# Side chain by side chain: a minibinder for RidA

The target is the enamine deaminase RidA from Betaproteobacteria: MKIERFDANERMCDMVATGQLVFVSGQVPDTLDATIEQQTNEVLRKLDVMLARAGTDKSRLLTTTIYLSDFRHYAGLNSAWDQWVDKRSPPARDCFKLELANPGWKVEIVATAVRPSYAL

The starting design is a helical minibinder of 90 residues: SKSIQKDTRLLIPSYKKVLAELKASEDEDEQEDLKETLGVLARVANEVLAELAAKDGPNDPVTVELKKQIDKVFAEGKAAIAKKEAENNQ

A model of the two together, with the target as the first chain:
């Protein structure tokens, strides 16, 4: 069984894939002084990029876990999410409020996916 | 839009890595998976580049440079795919 690690350093990596399973670490926004909608769009673009690097896309998401710094962001999160999500193949989504590691982050998204069969 | 530029830049080395794996692969099943990955990377790169051009303008110097790098890598990818397909059809 081969474990593929993306962007690894001595402490962690940004994504792990094994067989058909893909595990994406929490993606965070780049622009700290931005609206929840803009930060969500940044995170979702990062997810699109990470999934592509694993040979898959958002139509093959299994789970998404969304962390908001404040529940008042819920509507703005959904405004961006609803424009992005594959409505024919939506993921199992959870949303929680908690204090994020950087106070400028309004949102962080962790995801899992499957990718097409890969010769190992 | 520095966030979009950053995400666009990440796709280039990923594409190059998969392309190198395709060139080295002798397994036709592995080659098909690698070609599929190149296709997904190309689609996402075009989507992100279009977003960048819409936000920063198609003539923004960084946008033009990133498009140039992406076009070059995609041309190399198309050539490598064609070569593998020709080899497998002989």
């Amino acid at each position: 069984m081969k474990i593929e690690r993306f962007d690894a350093n001595e402490r962690m990596c940004d994504m792990v894939a094994t067989g058909q399973l893909v595990f994406v670490s929490g993606q965070v926004p780049d622009t700290l002084d931005a609206t929840i909608e803009q930060q969500t769009n940044e995170v979702l673009r990062k997810l699109d990029v990470m999934l592509a690097r694993a040979g898959t896309d958002k139509s093959r998401l299994l789970t998404t876990t969304i962390y908001l710094s404040d529940f008042r962001h819920y509507a703005g999160l959904n405004s961006a999410w609803d424009q992005w999500v594959d409505k024919r193949s939506p993921p199992a989504r959870d949303c929680f409020k908690l204090e994020l590691a950087n106070p400028g982050w309004k949102v962080e998204i962790v995801a899992t996916a499957v990718r097409p069969s890969y010769a190992l | 839009s520095k966030s979009i530029q950053k995400d666009t830049r990440l796709l280039i080395p990923s594409y190059k890595k998969v392309l190198a794996e395709l060139k080295a692969s002798e397994d036709e099943d592995e080659q098909e998976d690698l070609k599929e990955t190149l296709g997904v990377l190309a689609r996402v790169a075009n989507e992100v580049l279009a977003e960048l051009a819409a936000k920063d303008g198609p003539n923004d110097p960084v946008t033009v440079e990133l498009k140039k790098q992406i076009d070059k890598v995609f041309a190399e990818g198309k050539a490598a795919i064609a070569k593998k397909e020709a080899e497998n059809n002989q």

The site centres on a target helix where Val49 and Ala52 form a small hydrophobic patch between Arg45 and Arg53. Neighbouring target loops supply Asp30, Gly55, Asp57 and, near the C-terminus, Tyr118. The binder covers this surface with its first two helices.

All structures and changes in binding described here are computed, not measured. Each round mutates the best design so far, called the incumbent.

## 1. What does p.Ile4Asp do on the first helix?

The binder's Ile4 rests against target Arg45. With aspartate in its place, the modelled interface deteriorates sharply, and the starting design stays.

The variant has no reliable predicted pose. Although an acid could pair with arginine, aspartate probably offers too little nonpolar surface to replace isoleucine's packing.

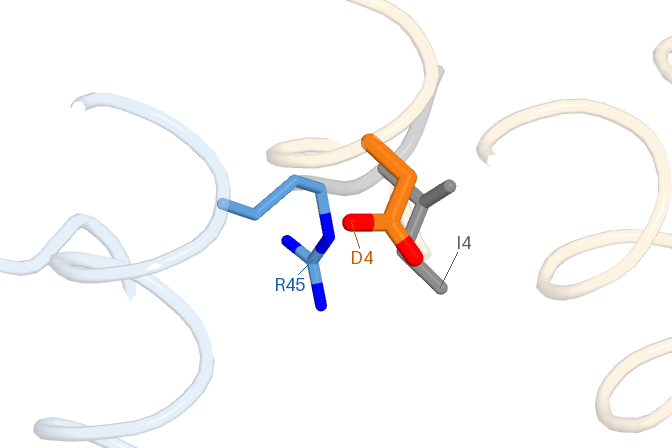
The p.Ile4Asp variant is laid onto the incumbent's pose, with the old side chain gray, the new one orange and target Arg45 blue. These views use one predicted model apiece and draw its polar contacts as dashes; the text goes by what most predictions agree on, which may be fewer bonds.

## 2. How does p.Leu41Ala fare at the hydrophobic patch?

Leu41, on the binder's second helix, lies against target Ala52 and Arg53. The modelled interface deteriorates with alanine, so leucine is kept.

Ala41 only grazes target Ala52. Among other shifts, binder Ser3 and Ser14 lose their hydrogen bonds to target Arg45 and Arg53, respectively. A methyl group seems too small to cover the patch.

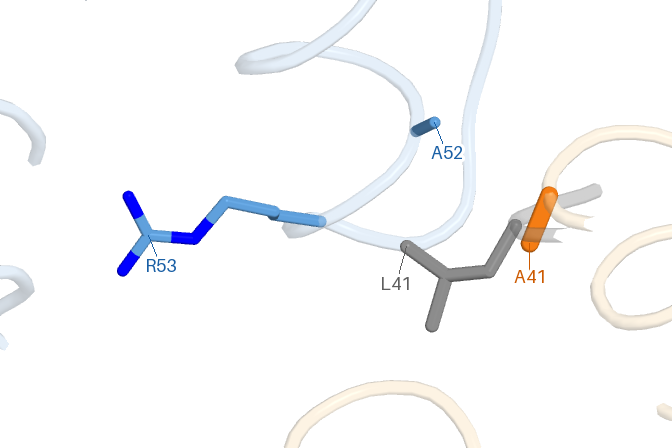
The p.Leu41Ala mutation is shown beside target Ala52 and Arg53.

## 3. What comes of pairing p.Ile4Glu with p.Asp27Ser?

Binder Ile4 contacts target Arg45, while Asp27 sits in a binder loop without a steady target partner. Together the mutations make the modelled interface deteriorate, and neither is retained.

Glu4 both packs against target Arg45 and forms a salt bridge with it. Its extra methylene may explain why the setback is milder than with aspartate, while isoleucine's hydrocarbon still appears preferable. The loop mutation's share cannot be separated.

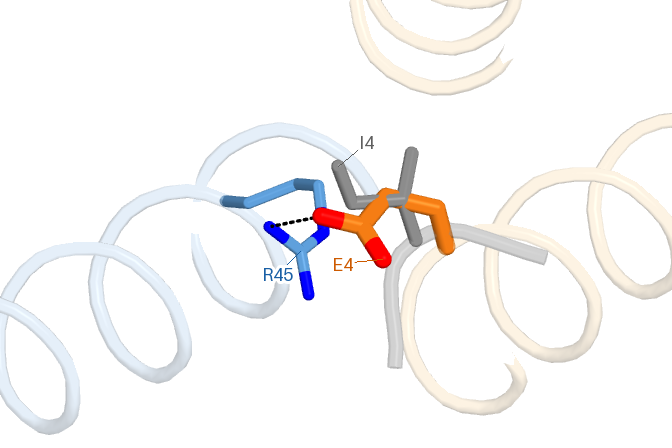
The p.Ile4Glu mutation appears with target Arg45.

## 4. What follows from p.Lys6Tyr?

On the first helix, binder Lys6 makes a salt bridge with target Asp30 but also lies near the positive target Lys46. Tyrosine causes the modelled interface to deteriorate severely, leaving the incumbent in place.

No dependable pose emerges. The lost attraction may outweigh any relief from repulsion, or the ring may fit poorly among these charges.

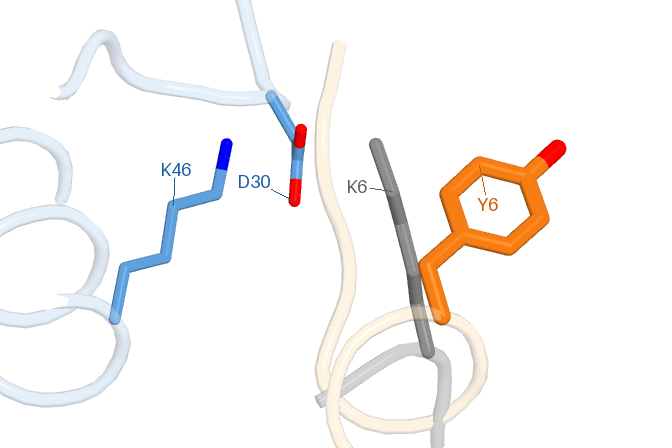
The p.Lys6Tyr variant is laid onto the incumbent's pose near target Asp30 and Lys46.

## 5. How does p.Glu21Leu play out at the rim?

Glu21, further along the binder's first helix, only brushes target Tyr118. The modelled interface deteriorates greatly with leucine, and the mutation is dropped.

Leu21 touches that tyrosine just as faintly, while binder Ser14 loses its hydrogen bond to target Arg53. These small changes do not readily explain so large an effect.

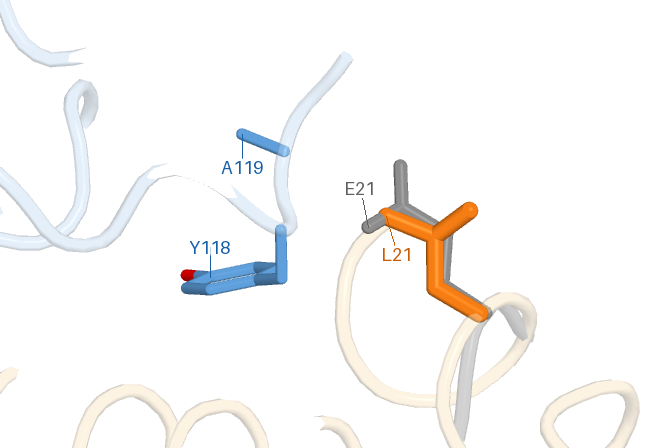
The p.Glu21Leu mutation is shown near target Tyr118 and Ala119, with the old binder laid onto the new pose.

## 6. What does an extra carbon do in p.Val40Ile?

Val40, on the binder's second helix, sits against target Ala52. With isoleucine the modelled interface improves, and this variant becomes the incumbent.

Ile40 keeps that contact and also reaches target Thr56. Binder Glu36 gains a salt bridge with target Arg60, though binder Glu47 now lies near the like-charged target Asp48. The larger side chain probably fills spare room while preserving valine's branching at the beta carbon.

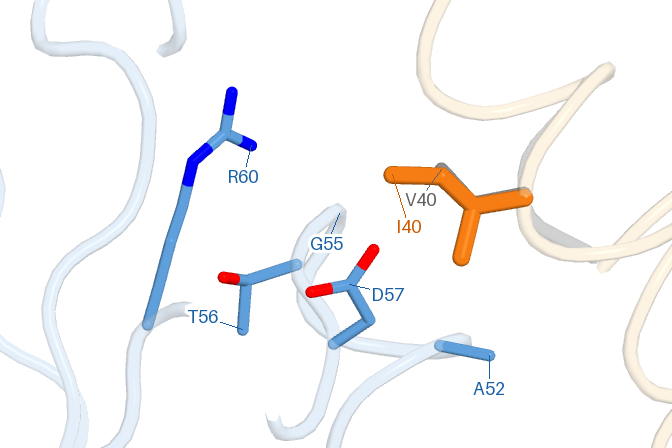
The p.Val40Ile mutation is shown among target Ala52, Gly55, Thr56, Asp57 and Arg60.

## 7. What happens with p.Thr37Ile and p.Leu41Phe?

Binder Thr37 lies against target Gly55, and Leu41, a helical turn away, covers target Ala52 and Arg53. The modelled interface deteriorates steeply, so both mutations are discarded.

The variant cannot be placed on the target with confidence. Enlarging two neighbours may crowd a closely fitting surface, but either mutation could be responsible.

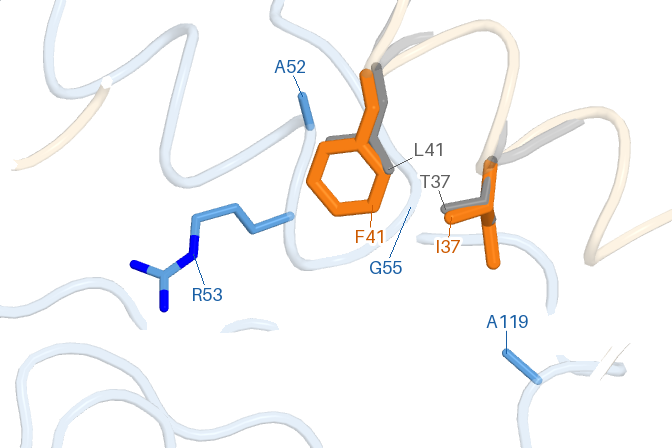
The variant with p.Thr37Ile and p.Leu41Phe is laid onto the incumbent's pose beside target Ala52, Arg53, Gly55 and Ala119.

## 8. What does reversing a charge with p.Glu21Lys do?

In this incumbent, binder Glu21 has no lasting contact with the target. The modelled interface is essentially unchanged by lysine, and glutamate stays.

Lys21 finds no steady partner either, which probably explains why the reversal matters so little. Binder Leu41 slips off target Arg53 at no evident cost.

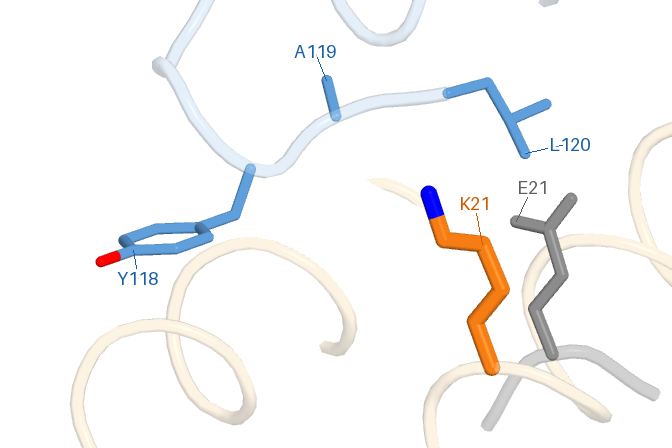
The p.Glu21Lys mutation is drawn with target Tyr118, Ala119 and Leu120.

## 9. How do p.Asp7Thr and p.Ile40Leu fare together?

Binder Asp7 forms a salt bridge with target Arg45 while lying near the like-charged target Asp30. Binder Ile40 contacts target Ala52 and Thr56. With both replaced, the modelled interface deteriorates markedly, and the incumbent holds.

Thr7 gives up the salt bridge and touches target Val49. Leu40 leaves target Ala52 for the loop from Gly55 to Asp57, and binder Glu51 stops packing against target Arg45. Both the missing charge and leucine's different branching are plausible causes.

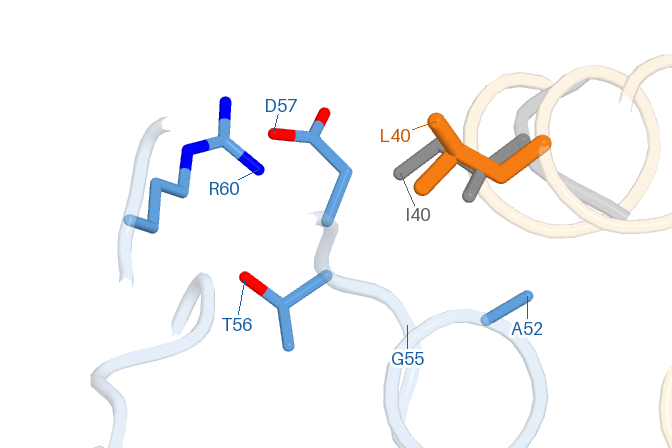
The p.Ile40Leu mutation is shown among target Ala52, Gly55, Thr56, Asp57 and Arg60.

## 10. What is the effect of p.Glu36Asp with p.Leu41Phe?

Binder Glu36 pairs with target Arg60, and binder Leu41 rests on target Ala52 and Arg53. Here the modelled interface deteriorates heavily, and neither mutation is carried forward.

Asp36 has no steady partner, apparently being too short for the salt bridge. Phe41 keeps leucine's contacts, but binder Val44 loses target Ala52, hinting that the ring displaces its neighbour. Either change could account for the result.

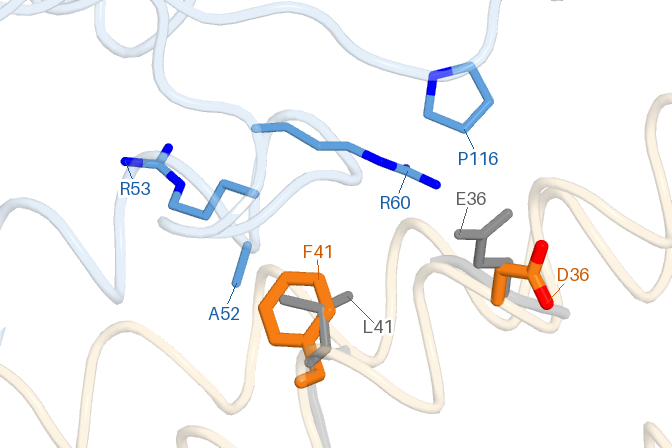
The p.Glu36Asp and p.Leu41Phe mutations appear with target Ala52, Arg53, Arg60 and Pro116.

## 11. Where do p.Leu41Trp and p.Val48Ile lead?

Both enlarge residues on the binder's second helix: Leu41, over target Ala52 and Arg53, and Val48, against target Arg45. The modelled interface deteriorates sharply, so the incumbent remains.

Both positions keep their partners, and Trp41 adds a hydrogen bond to the backbone of target Ala52. However, binder Val44 and Glu51 lose their packing against target Val49 and Arg45, respectively. The combined bulk may prop the helix away from the surface.

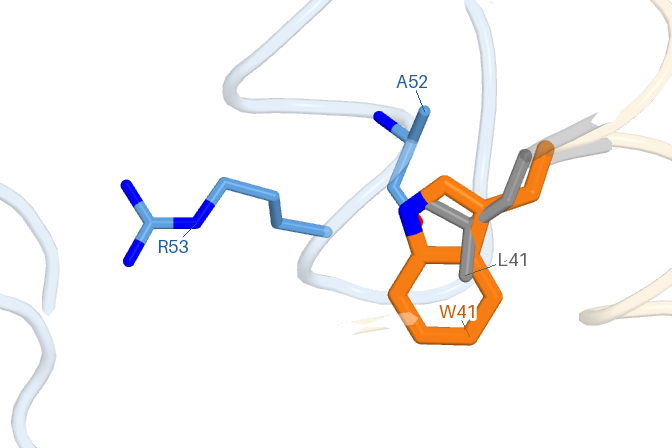
The p.Leu41Trp mutation is shown beside target Ala52 and Arg53.

## 12. What do p.Leu10Phe and p.Leu41Ile change?

In the incumbent, Leu10 on the first helix touches target Val49, while Leu41 meets target Ala52 and Arg53. Replacing them makes the modelled interface deteriorate severely, and both leucines stay.

Phe10 only skims target Val49 and Arg53. Ile41 retains its predecessor's partners, but binder Glu51 no longer packs against target Arg45. Since both replacements are hydrophobic, shape is the likely problem at one position or both.

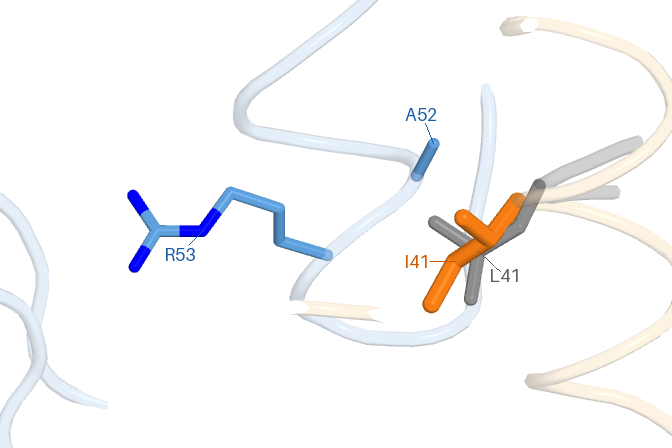
The p.Leu41Ile mutation is drawn with target Ala52 and Arg53.

## 13. How does the interface respond to p.Ser14Leu?

Ser14, on the binder's first helix, hydrogen-bonds to target Arg53. The modelled interface deteriorates greatly with leucine, so serine is retained.

Leu14 lies against the arginine but has no hydroxyl to offer it. Binder Leu41 loses target Arg53, and binder Val44 loses target Ala52. A small polar residue probably suits this spot because it leaves room for the neighbouring packing.

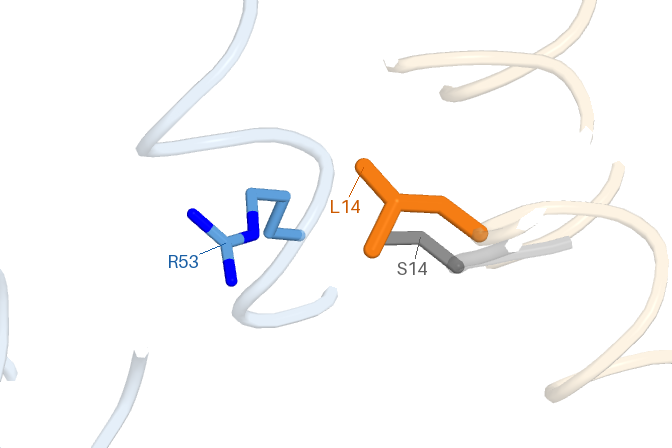
The p.Ser14Leu mutation appears next to target Arg53.

## 14. What results from p.Glu36Ile plus p.Thr37Ala?

Binder Glu36 forms the salt bridge with target Arg60, and binder Thr37 contacts target Gly55. The modelled interface deteriorates steeply, and the pair is set aside.

Ile36 hardly reaches target Asp57, while Ala37 settles against target Ala52. The pose shifts, bringing binder Asp33 to target Arg60 and binder Asp27 and Asp29 to target Tyr118. Meanwhile, target Arg45 loses its hydrogen bond with binder Ser3 and its packing with binder Ile4. The original polar pair may help keep the binder aligned.

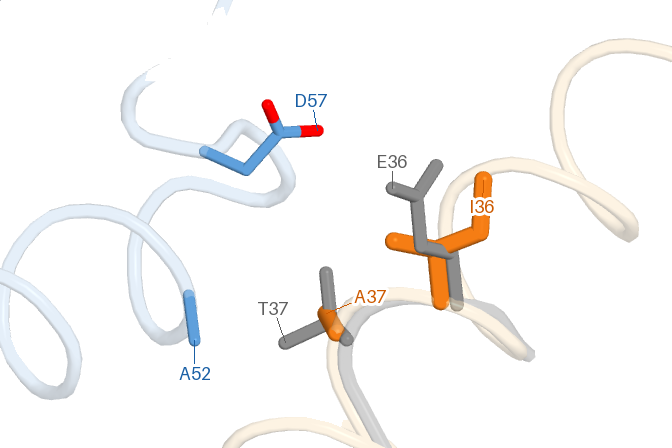
The p.Glu36Ile and p.Thr37Ala mutations are shown near target Ala52 and Asp57, with the old binder laid onto the new pose.

## 15. What happens with p.Val18Ala and p.Lys72Ala?

Neither Val18, on the binder's first helix, nor Lys72, on its third, has a steady target contact. With alanine at both, the modelled interface improves, and the variant takes over as incumbent.

Neither alanine engages the target. Binder Leu10 picks up target Arg53 as binder Leu41 releases it, and binder Lys6 is no longer close to target Lys46. The helices may settle differently, but the contacts give no direct explanation, and neither mutation can be credited alone.

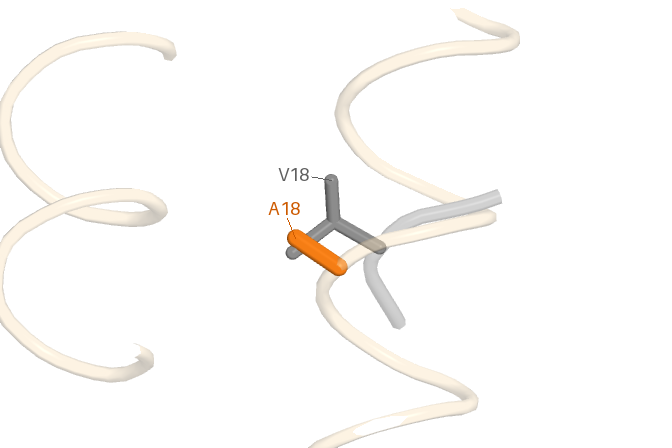
The p.Val18Ala mutation is shown with no target residue close enough to draw.

## 16. What does proline do in p.Asp33Pro?

Asp33, early in the binder's second helix, lightly touches target Pro116 and Ser117. The modelled interface stays about level with proline, which is not adopted.

Pro33 rests against target Tyr118, while binder Lys6 again approaches target Lys46. Favourable packing between the rings may be offset by that repulsion or by proline's strain on a helix.

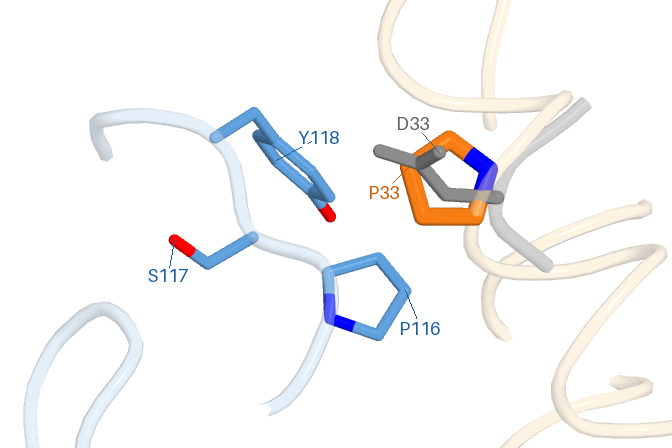
The p.Asp33Pro mutation appears with target Pro116, Ser117 and Tyr118.

## 17. How do p.Asp33Asn and p.Leu41Phe combine?

Binder Asp33 grazes target Pro116 and Ser117, and binder Leu41 now rests on target Ala52 alone. Under these mutations the modelled interface deteriorates heavily, and the incumbent stands.

Asn33 contacts target Tyr118, Phe41 spans target Ala52 and Arg53, and binder Lys6 nears target Lys46. The contacts do not explain the size of the drop. Phenylalanine is suspect because it fares badly in every pairing, although it is never tested alone.

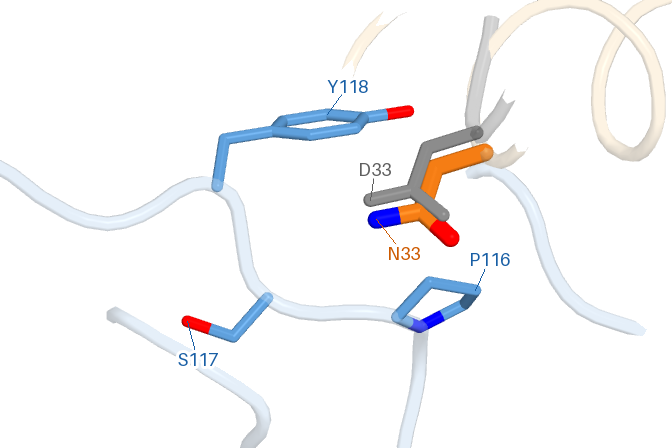
The p.Asp33Asn mutation is shown beside target Pro116, Ser117 and Tyr118.

## 18. What does p.Glu21Lys do in the current incumbent?

Binder Glu21 still lacks a steady target partner, but the design now carries Ala18 and Ala72. The modelled interface improves with lysine, and the mutation is kept.

Lys21 packs against target Leu120, presumably through its long hydrocarbon stem. Binder Thr37 gains a hydrogen bond to the backbone of target Ala119, and binder Asp33 and Asp7 gain contacts with target Pro116 and Val49, respectively. The same mutation is neutral in round 8, so one or both alanines may let the target's tail settle within reach.

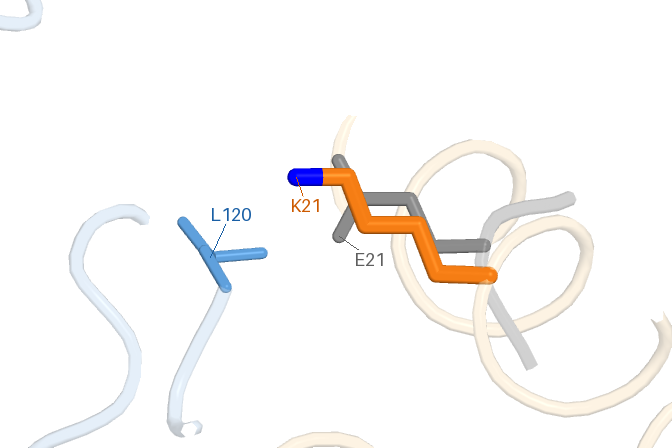
The p.Glu21Lys mutation is drawn with target Leu120.

## What does RidA want from a binder?

The best design overall comes from round 18 and carries p.Val18Ala, p.Glu21Lys, p.Val40Ile and p.Lys72Ala: SKSIQKDTRLLIPSYKKALAKLKASEDEDEQEDLKETLGILARVANEVLAELAAKDGPNDPVTVELKKQIDAVFAEGKAAIAKKEAENNQ

Its modelled interface is greatly improved over the start and is predicted with confidence.

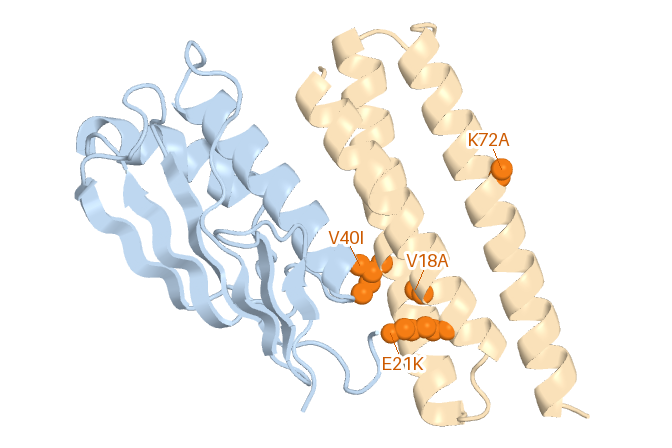
The final complex shows the target in pale blue and the binder in pale orange, with side chains that differ from the start as orange spheres.

The predictions favour closely fitted aliphatic side chains over the target helix. Binder Leu11, Ile40, Leu41 and Val44 cover the patch at target Val49 and Ala52. Binder Ile4 and Val48 lie against target Arg45, and binder Leu10 against target Arg53. Isoleucine is preferred to valine at binder position 40. At position 41, alanine appears too small, and every variant with isoleucine or an aromatic ring fares far worse, though each carries a second mutation.

Around that centre, the predictions favour complementary charges: binder Asp7 and Glu51 with target Arg45, binder Lys17 with target Glu4, binder Glu36 with target Arg60, and binder Arg43 with target Asp57. Small polar side chains appear to suit binder positions 3, 14 and 37, although Ser14 ends up touching target Arg53 without its earlier hydrogen bond. Binder Lys21 helps at the target's tail once Ala18 and Ala72 are present.

The modelled results argue against an acid at binder position 4, tyrosine at 6, leucine at 14 or 21, and combinations that add rings over the central patch or remove the salt bridges of binder Asp7 or Glu36.